Side-chain changes in an antibody Fv directed at a SWIM-type domain

The starting design is an antibody Fv that sits against a surface formed mostly by β-strands on a SWIM-type domain-containing protein from Anaerolineaceae. The structures and all effects on binding come from a model, and nothing was measured experimentally. Numbering is sequential along each chain shown, rather than following an antibody scheme.

Target sequence, possibly one domain of the protein: MLQEATLKRLEKGLLGAANGLIKIVSRMTAKAPDGNTAILWEIFSRQSNPQGTTYFVGYKPATGEWRCTCPDFQKRGHKTPCKHILLAQVEHQQRVEEAQHG

Starting design: VH: EVQLVESGGGLVQPGGSLRLSCAASGFTLSNERMHWVRQAPGKGLEWVASILVMLWIISYADSVKGRFTISADTSKNTAYLQMNSLRAEDTAVYYCARRGAADGSYWGQGTLVTVSS VL: DIQMTQSPSSLSASVGDRVTITCRASQSIGKNLAWYQQKPGKAPKLLIYSDSSRSSGVPSRFSGSRSGTDFTLTISSLQPEDFATYYCQQYRDSPPTFGQGTKVEIK

The two are predicted to dock like this:
């Protein structure tokens, strides 16, 4: 169940993607230092400035932990996921569903 | 202005050690995925290691695992590659790099490591 | 590990020619393919990412395409400054791996 603030951030992320202002550039599997699998998304965003900024989102399935390199995550990430994490979560779920249904 | 400057290369005997540095300016290194990529003389590019400090991601090529350690000092905005138990096949120009998607890519000019008896 | 098989190893072409370079991945990598240009004595430069997206400042004569696990870099009209070695790289899985390179020589 998502808090209202989380739903607003998800909406902002989805609108940014629909308007071409946020783009998932890549998704890569990697490893964390503890040896567990991690998934890394590279996200390019022009939402805040026209030149754009690159952010990275990391997910560790073994622990369920999500992190982002953006300033919002640095300030509020332990309370509410940033829009970049929410966008990556949507993309991840789509890939899981596509793999299950072919 | 984004710049990456490698240093620490040189001539070393097999079994020896070197530490490479990659001093970054124009961006916060801990927020970026940083790579070491090497190129043996007359050969192609080979990825060596990556670090993304803020996301706790570190990875190594199998050929260097257990011998090389990638790290960073965020207070100096510098990445490092500690190379131990060096072998002749480690002879290469070592680049540090930050791959940016639409904003391009940034590579240092490289530092030569020669491992020779 | 995902292997990238690049062809040809080298080619010679004239200014104005259309040049194609191919990479084949040993397994599916989706769109997670980059193309780099490297001139002698210089660091590599990113040309194409996400199989077909041009990096900032890259001339429109460079284009990328994909068919399954086969990827193509095309230079529509070769220029003198395009004399270089070109590498593909997959970045879907660790380790990110490069093709062996294609040296483009100007006749």
């Amino acid at each position: 169940m998502l808090q209202e603030a989380t739903l607003k951030r998800l909406e902002k992320g989805l609108l940014g993607a629909a308007n071409g202002l946020i783009k998932i550039v890549s998704r890569m599997t990697a490893k964390a230092p503890d040896g567990n699998t991690a998934i890394l998304w590279e996200i390019f965003s022009r939402q805040s400035n026209p030149q754009g900024t690159t952010y990275f989102v990391g997910y560790k399935p073994a622990t369920g932990e999500w992190r982002c390199t953006c300033p919002d995550f640095q300030k509020r990430g332990h309370k509410t996921p940033c829009k970049h994490i929410l966008l990556a979560q949507v993309e991840h779920q789509q890939r899981v569903e596509e793999a299950q249904h072919g | 202005e984004v710049q990456l400057v490698e240093s620490g290369g040189g001539l070393v005997q097999p079994g020896g050690s070197l530490r490479l540095s990659c001093a970054a300016s124009g961006f916060t290194l801990s927020n970026e995925r940083m790579h070491w990529v090497r190129q043996a003389p007359g050969k192609g590019l080979e990825w060596v290691a990556s670090i993304l400090v803020m996301l706790w991601i570190i990875s190594y090529a199998d050929s260097v695992k257990g011998r090389f350690t990638i790290s960073a000092d965020t207070s100096k905005n510098t990445a490092y590659l500690q190379m131990n138990s060096l072998r002749a096949e480690d002879t290469a120009v070592y680049y540090c790099a930050r791959r940016g998607a639409a904003d391009g890519s940034y590579w240092g000019q490289g530092t030569l490591v020669t491992v020779s008896s | 590990d995902i292997q990238m098989t690049q062809s040809p190893s080298s080619l010679s072409a004239s200014v104005g020619d259309r040049v194609t370079i191919t990479c084949r991945a040993s397994q599916s990598i989706g769109k997670n393919l980059a193309w780099y240009q490297q001139k002698p004595g210089k660091a590599p430069k990113l040309l194409i990412y996400s199989d077909s997206s041009r990096s900032s400042g890259v001339p429109s004569r460079f284009s990328g395409s994909r068919s399954g696990t086969d990827f193509t870099l095309t230079i529509s009209s070769l220029q003198p400054e395009d004399f270089a070695t070109y590498y593909c790289q997959q970045y879907r899985d660790s380790p990110p791996t490069f093709g062996q390179g294609t040296k483009v020589e100007i006749k």

Heavy-chain Arg33, Leu52, Leu55 and Ile57 gather around target Leu40 and Phe56, while heavy-chain Trp56 reaches target Pro33, Lys60 and Arg67. Heavy-chain Arg99 forms a salt bridge with target Glu42. Light-chain Tyr49, Tyr91 and Pro96 rest against target Val25, Ser26 and Met28, respectively. Each variant is made from, and compared with, the best design so far, called the working design.

Heavy-chain R33E/light-chain Y49E is predicted to be harmful. Heavy-chain Arg33 lies against target Met28, Leu40 and Phe56, and light-chain Tyr49 covers target Val25, but the variant cannot be placed reliably on the target. Both changes put a carboxylate where the partners are nonpolar, a plausible cost that cannot be assigned to either alone.

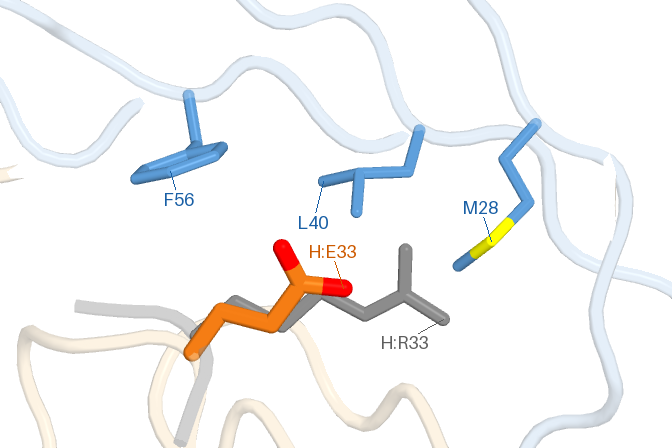
Heavy-chain R33E beside target Met28, Leu40 and Phe56, with the old side chain in gray, the new one in orange and target residues in blue. Each close-up shows one of several predicted models, with close polar atoms joined by dashes; some don't hold up in repeat predictions, and the text doesn't count them.

Light-chain S94A is predicted to be harmless, with no clear gain. The serine only grazes target Met28 and Thr29, whereas the alanine settles against Met28. That added nonpolar contact is apparently too small to matter, and the serine stays.

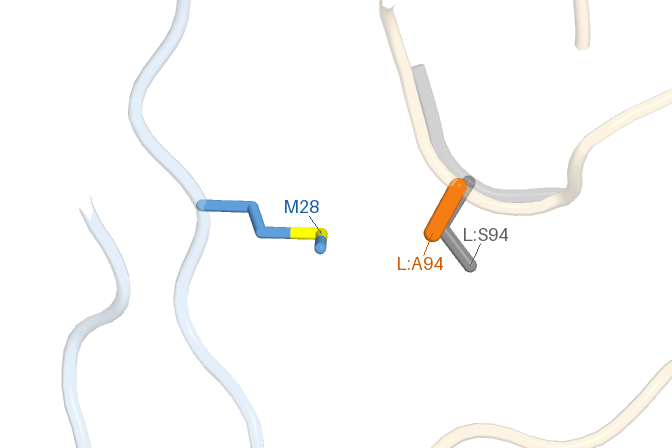
Light-chain S94A near target Met28, with the old binder laid onto the new pose.

Heavy-chain M54G makes little difference in silico and is not kept. The methionine's contact with target Thr69 disappears, but heavy-chain Asn31 moves against that residue, which may compensate. The salt bridge from heavy-chain Arg99 to target Glu42 also lapses without evident cost.

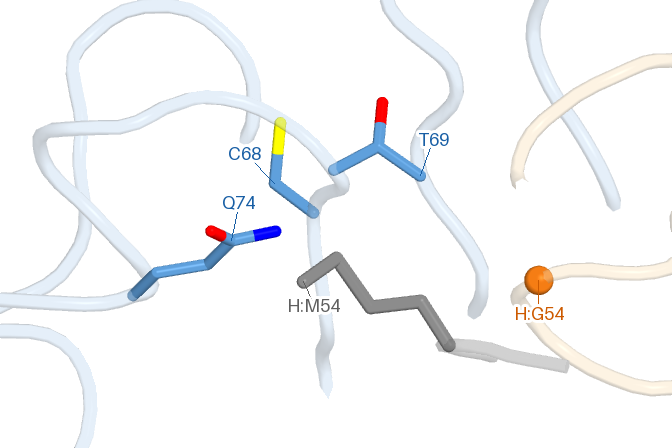
Heavy-chain M54G near target Cys68, Thr69 and Gln74.

With heavy-chain I57V/light-chain S94R, the design is much less likely to bind, by the model. No dependable binding arrangement emerges. Valine shortens a side chain that touches target Ala38 and Leu40, and arginine brings bulk and charge to a position next to target Met28 and Thr29. Either could be responsible.

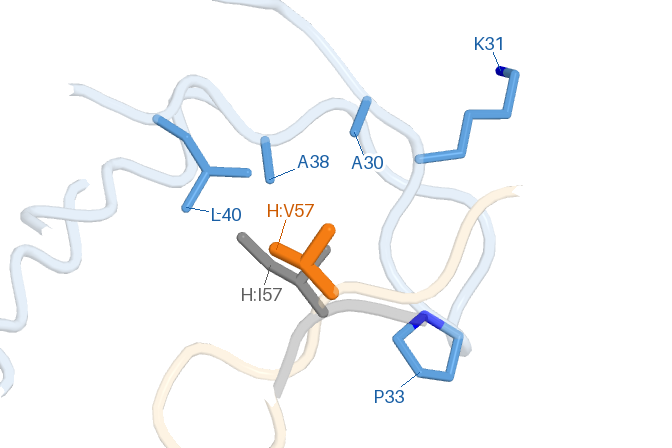
Heavy-chain I57V among target Ala30, Lys31, Pro33, Ala38 and Leu40.

Heavy-chain R33H is computed to be strongly favorable and becomes the working design. Histidine keeps the contacts with target Leu40 and Phe56 and gives up the one with Met28. A compact, mostly uncharged ring probably suits this nonpolar patch better than a long cation that is costly to bury. The gain comes even though heavy-chain Arg99 loses its salt bridge to target Glu42.

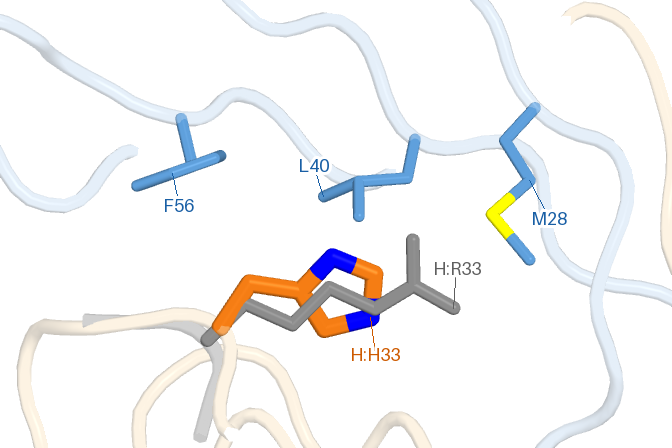
Heavy-chain R33H against target Met28, Leu40 and Phe56.

Heavy-chain L52N/G100V underperforms the working design in silico. Leu52 fits against target Leu40 and Phe56, while asparagine only brushes them and Thr69. Position 100 remains at the margin of target Glu42 with either residue. Heavy-chain Leu55 picks up target Leu40 and Gly58, but the weakened hydrophobic contact at position 52 may outweigh this; the valine's share is unknown.

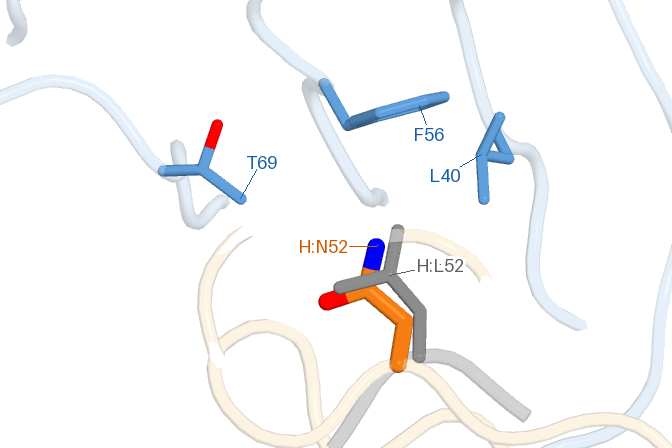
Heavy-chain L52N near target Leu40, Phe56 and Thr69.

Heavy-chain D103N/light-chain S94I is computed to be neutral and is set aside. Heavy-chain Asn103 reaches target Phe44, where the aspartate has no lasting contact. In the working design, light-chain Ser94 hydrogen-bonds to the backbone of target Thr29 through both its side chain and its main chain. Isoleucine keeps only the main-chain bond and adds contact with target Met28 and Ala30. Heavy-chain Ile57 leaves target Ala38 and heavy-chain Ile58 loses a backbone bond to target Lys31, so gains and losses may cancel.

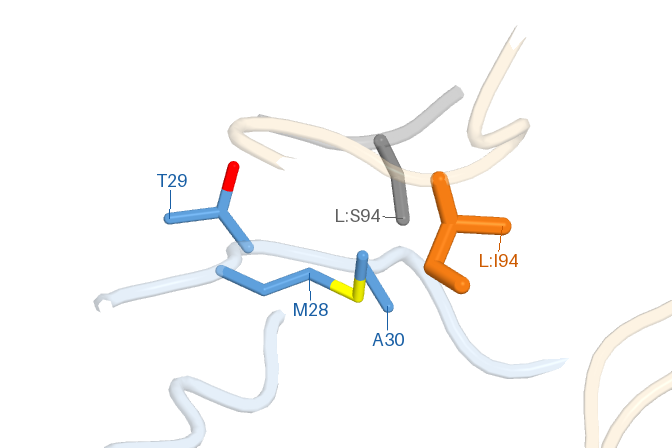
Light-chain S94I beside target Met28, Thr29 and Ala30.

Heavy-chain H33N/L52F is expected to hurt. Asn33 retains target Phe56 but no longer covers Leu40, while Phe52 meets both, as the leucine does. New contacts form elsewhere, but the bond from heavy-chain Ile58 to target Lys31 breaks. A smaller polar group at 33 may cover the patch poorly, or the larger ring at 52 may crowd it.

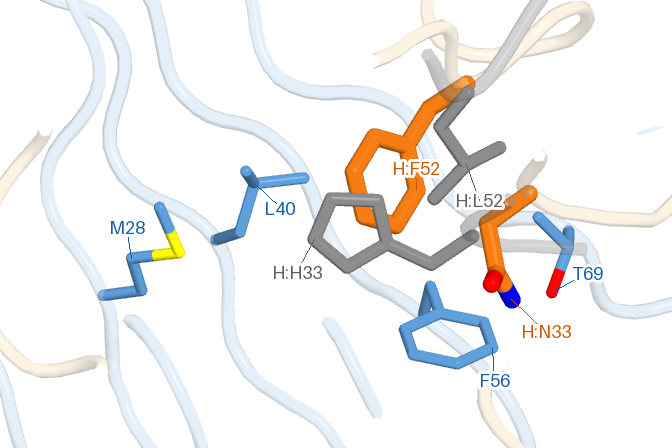
Heavy-chain H33N/L52F beside target Met28, Leu40, Phe56 and Thr69.

The heavy-chain pair I57Y/A102N is computed to be unfavorable. Tyr57 keeps target Leu40 but trades Ala38 for Ala30, and position 102 stays against target Phe44. Heavy-chain Arg99 regains its salt bridge, while the backbone bond of heavy-chain Ile58 is lost. The tyrosine may be too large for the isoleucine's place, although the two changes are not separated.

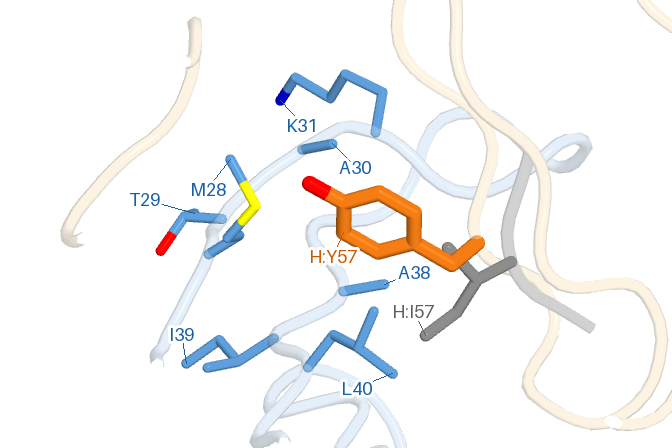
Heavy-chain I57Y among target Met28, Ala30, Lys31, Ala38 and Leu40.

Heavy-chain G100L/light-chain S94Y leaves the design less likely to bind, by the model. The leucine finds no stable partner, and nearby heavy-chain Ala102 comes away from target Phe44. The tyrosine spreads over target Met28, Thr29 and Ala30 but makes neither of the serine's hydrogen bonds to Thr29. Losing those bonds could explain the result, as could a disturbed loop once the flexible glycine is gone.

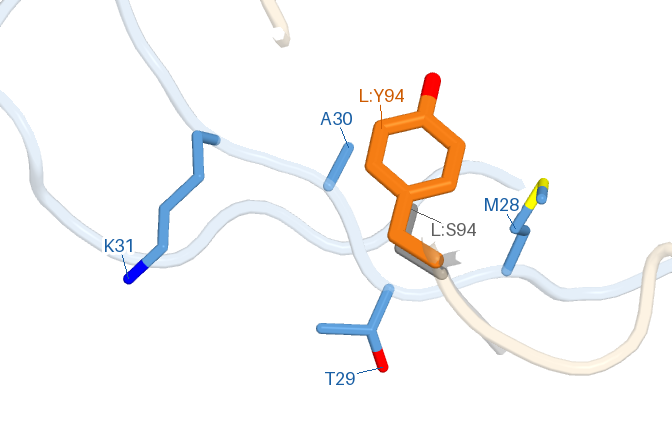
Light-chain S94Y along target Met28, Thr29, Ala30 and Lys31.

For heavy-chain L55I/R99K, no appreciable effect is predicted, and the working design stands. Ile55 still meets target Phe56, Arg67 and Cys68, exchanging Val57 and Thr69 for Leu40 and Gly58. Lys99 forms a salt bridge with target Glu42, which the arginine only skims here. Heavy-chain Leu52 and Ile57 each give up a contact, so these conservative changes seem mainly to redistribute the interface.

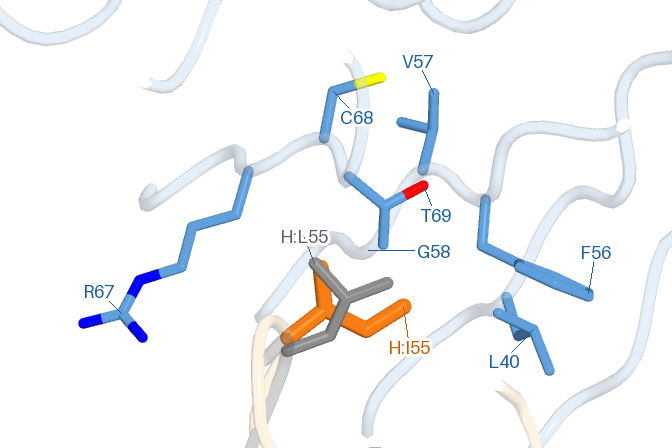
Heavy-chain L55I among target Leu40, Phe56, Val57, Gly58, Arg67, Cys68 and Thr69.

Heavy-chain L55Q/light-chain S50D is predicted to be very harmful. Heavy-chain Leu55 nestles among target Phe56, Val57, Arg67, Cys68 and Thr69, whereas light-chain Ser50 is only just in reach of target Val25. After the changes, the model cannot settle on a complex. Burying a polar amide in place of the leucine is the likelier cause, but an acid near the valine may contribute.

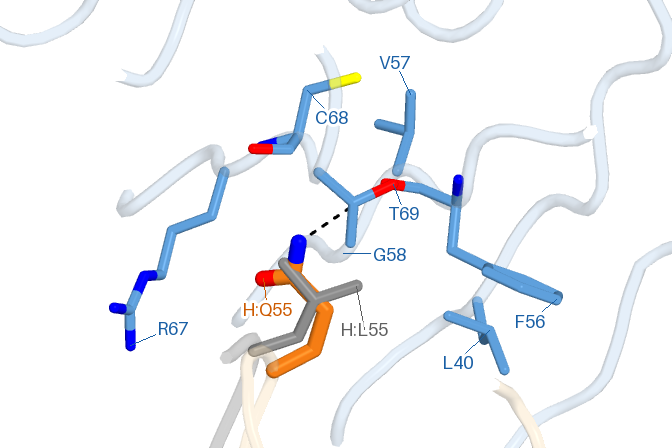
Heavy-chain L55Q among target Leu40, Phe56, Val57, Arg67, Cys68 and Thr69.

Light-chain N32E/P96V outperforms the working design in silico and replaces it. Asn32 sits loosely by target Val25, Ser26, Arg27 and Arg95; the glutamate lies against Ser26 and hydrogen-bonds to the backbone of Arg27. Val96 touches target Met28 more lightly than the proline does, and heavy-chain Arg99 recovers its salt bridge. An acid plausibly suits this arginine-rich edge, though the gain belongs to the pair.

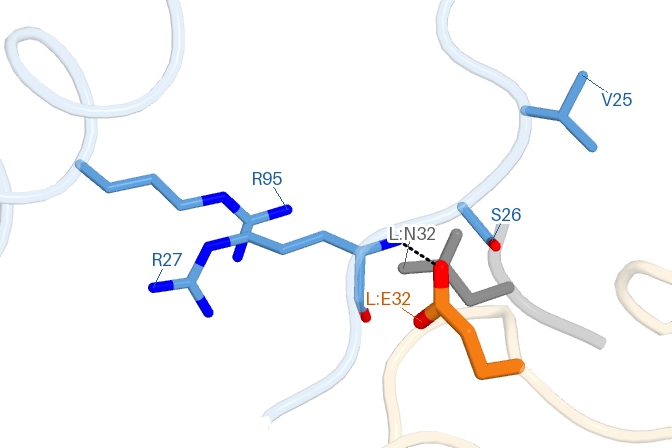
Light-chain N32E near target Val25, Ser26, Arg27 and Arg95.

Light-chain R92A is expected neither to help nor to hurt, and is not adopted at this step. Alanine removes a positive charge close to target Arg27 and Arg95 and preserves the main-chain hydrogen bond to target Thr29. The repulsion may be weak, or offset by something the arginine provides.

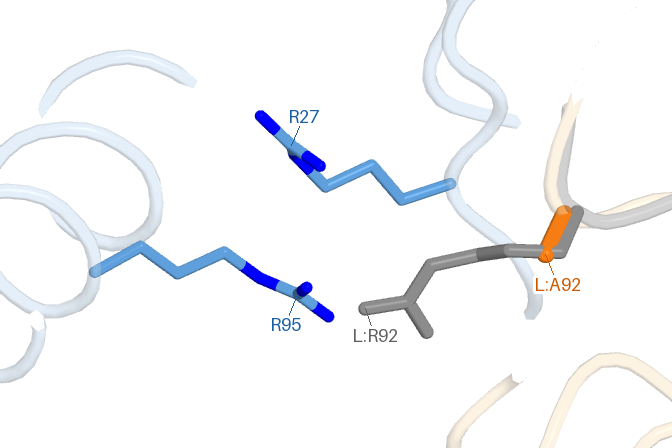
Light-chain R92A near target Arg27 and Arg95.

The model finds heavy-chain N31D/light-chain S94I unfavorable. Heavy-chain Asn31 rests on target Thr69 and hydrogen-bonds to Gln74, while aspartate makes only glancing contact with them and with Phe56. Light-chain Ile94 again adds target Met28 and Ala30 and keeps the backbone bond to Thr29. Its earlier appearance in a neutral pair casts suspicion on the aspartate, but both the background and the accompanying change differ.

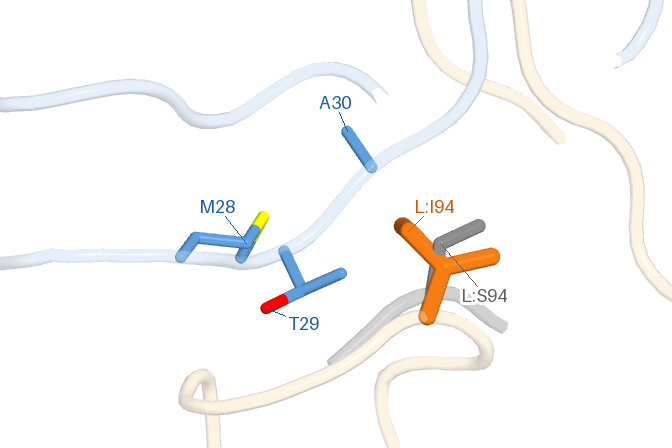
Light-chain S94I against target Met28, Thr29 and Ala30.

Heavy-chain W56G/light-chain R92A is predicted to be helpful, and both changes enter the working design. Heavy-chain Trp56 spans target Gly58, Tyr59, Lys60, Glu65 and Arg67; glycine gives up that surface and makes a backbone hydrogen bond to Lys60. Heavy-chain Met54, Ile57 and Tyr60 gain contact with target Thr69, Ala38 and Pro33, respectively, while heavy-chain Asn31 leaves Thr69 and heavy-chain Ile58 loses its bond to Lys31. Light-chain Ala92 keeps its bond to target Thr29. Because R92A alone is neutral on the same background, the gain appears to depend on W56G, perhaps because the loop seats better without the bulky ring.

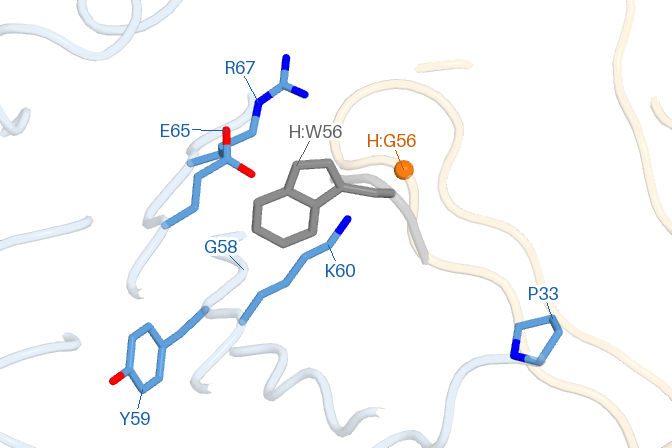
Heavy-chain W56G near target Pro33, Gly58, Tyr59, Lys60, Glu65 and Arg67.

Heavy-chain A102K has no clear effect in silico and is not retained. Lysine maintains the contact with target Phe44 but brings a like charge near target Arg46. The position seems to accommodate a long side chain without profiting from it.

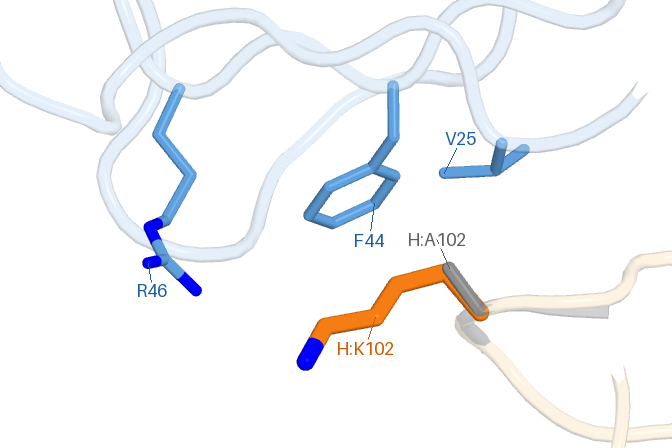
Heavy-chain A102K near target Val25, Phe44 and Arg46.

The best design overall carries heavy-chain R33H/W56G and light-chain N32E/R92A/P96V. It is computed to be far more favorable than the start, and its interface is modelled with confidence.

Final design: VH: EVQLVESGGGLVQPGGSLRLSCAASGFTLSNEHMHWVRQAPGKGLEWVASILVMLGIISYADSVKGRFTISADTSKNTAYLQMNSLRAEDTAVYYCARRGAADGSYWGQGTLVTVSS VL: DIQMTQSPSSLSASVGDRVTITCRASQSIGKELAWYQQKPGKAPKLLIYSDSSRSSGVPSRFSGSRSGTDFTLTISSLQPEDFATYYCQQYADSPVTFGQGTKVEIK

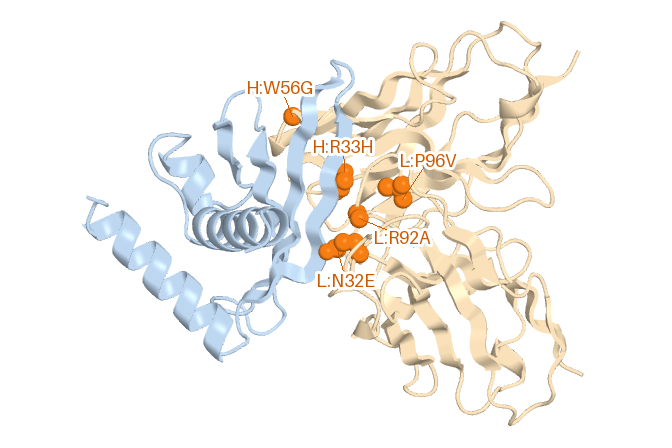
The whole final complex, with the target in pale blue, the binder in pale orange and side chains that differ from the start as orange spheres.

The predictions favor compact, largely uncharged side chains over target Leu40 and Phe56 and their surroundings: histidine at heavy-chain 33, leucine at 52, leucine or possibly isoleucine at 55, and isoleucine at 57. They prefer glycine to tryptophan at heavy-chain 56, where the backbone bonds to target Lys60. Heavy-chain Arg99 pairs with target Glu42 and heavy-chain Ala102 touches Phe44, although the salt bridge alone does not track the outcomes.

On the light chain, the favored design places Glu32 at the basic edge, where it now forms a salt bridge with target Arg95. Light-chain Tyr91 and Val96 lie against target Ser26 and Met28, and the small residues Ala92 and Ser94 bond to the backbone of target Thr29.

The predictions argue against arginine or glutamate at heavy-chain 33, polar replacements for the leucines at heavy-chain 52 and 55, bulk at heavy-chain 100, and arginine or tyrosine at light-chain 94. Apart from arginine at 33, these cautions rest on paired changes and remain tentative.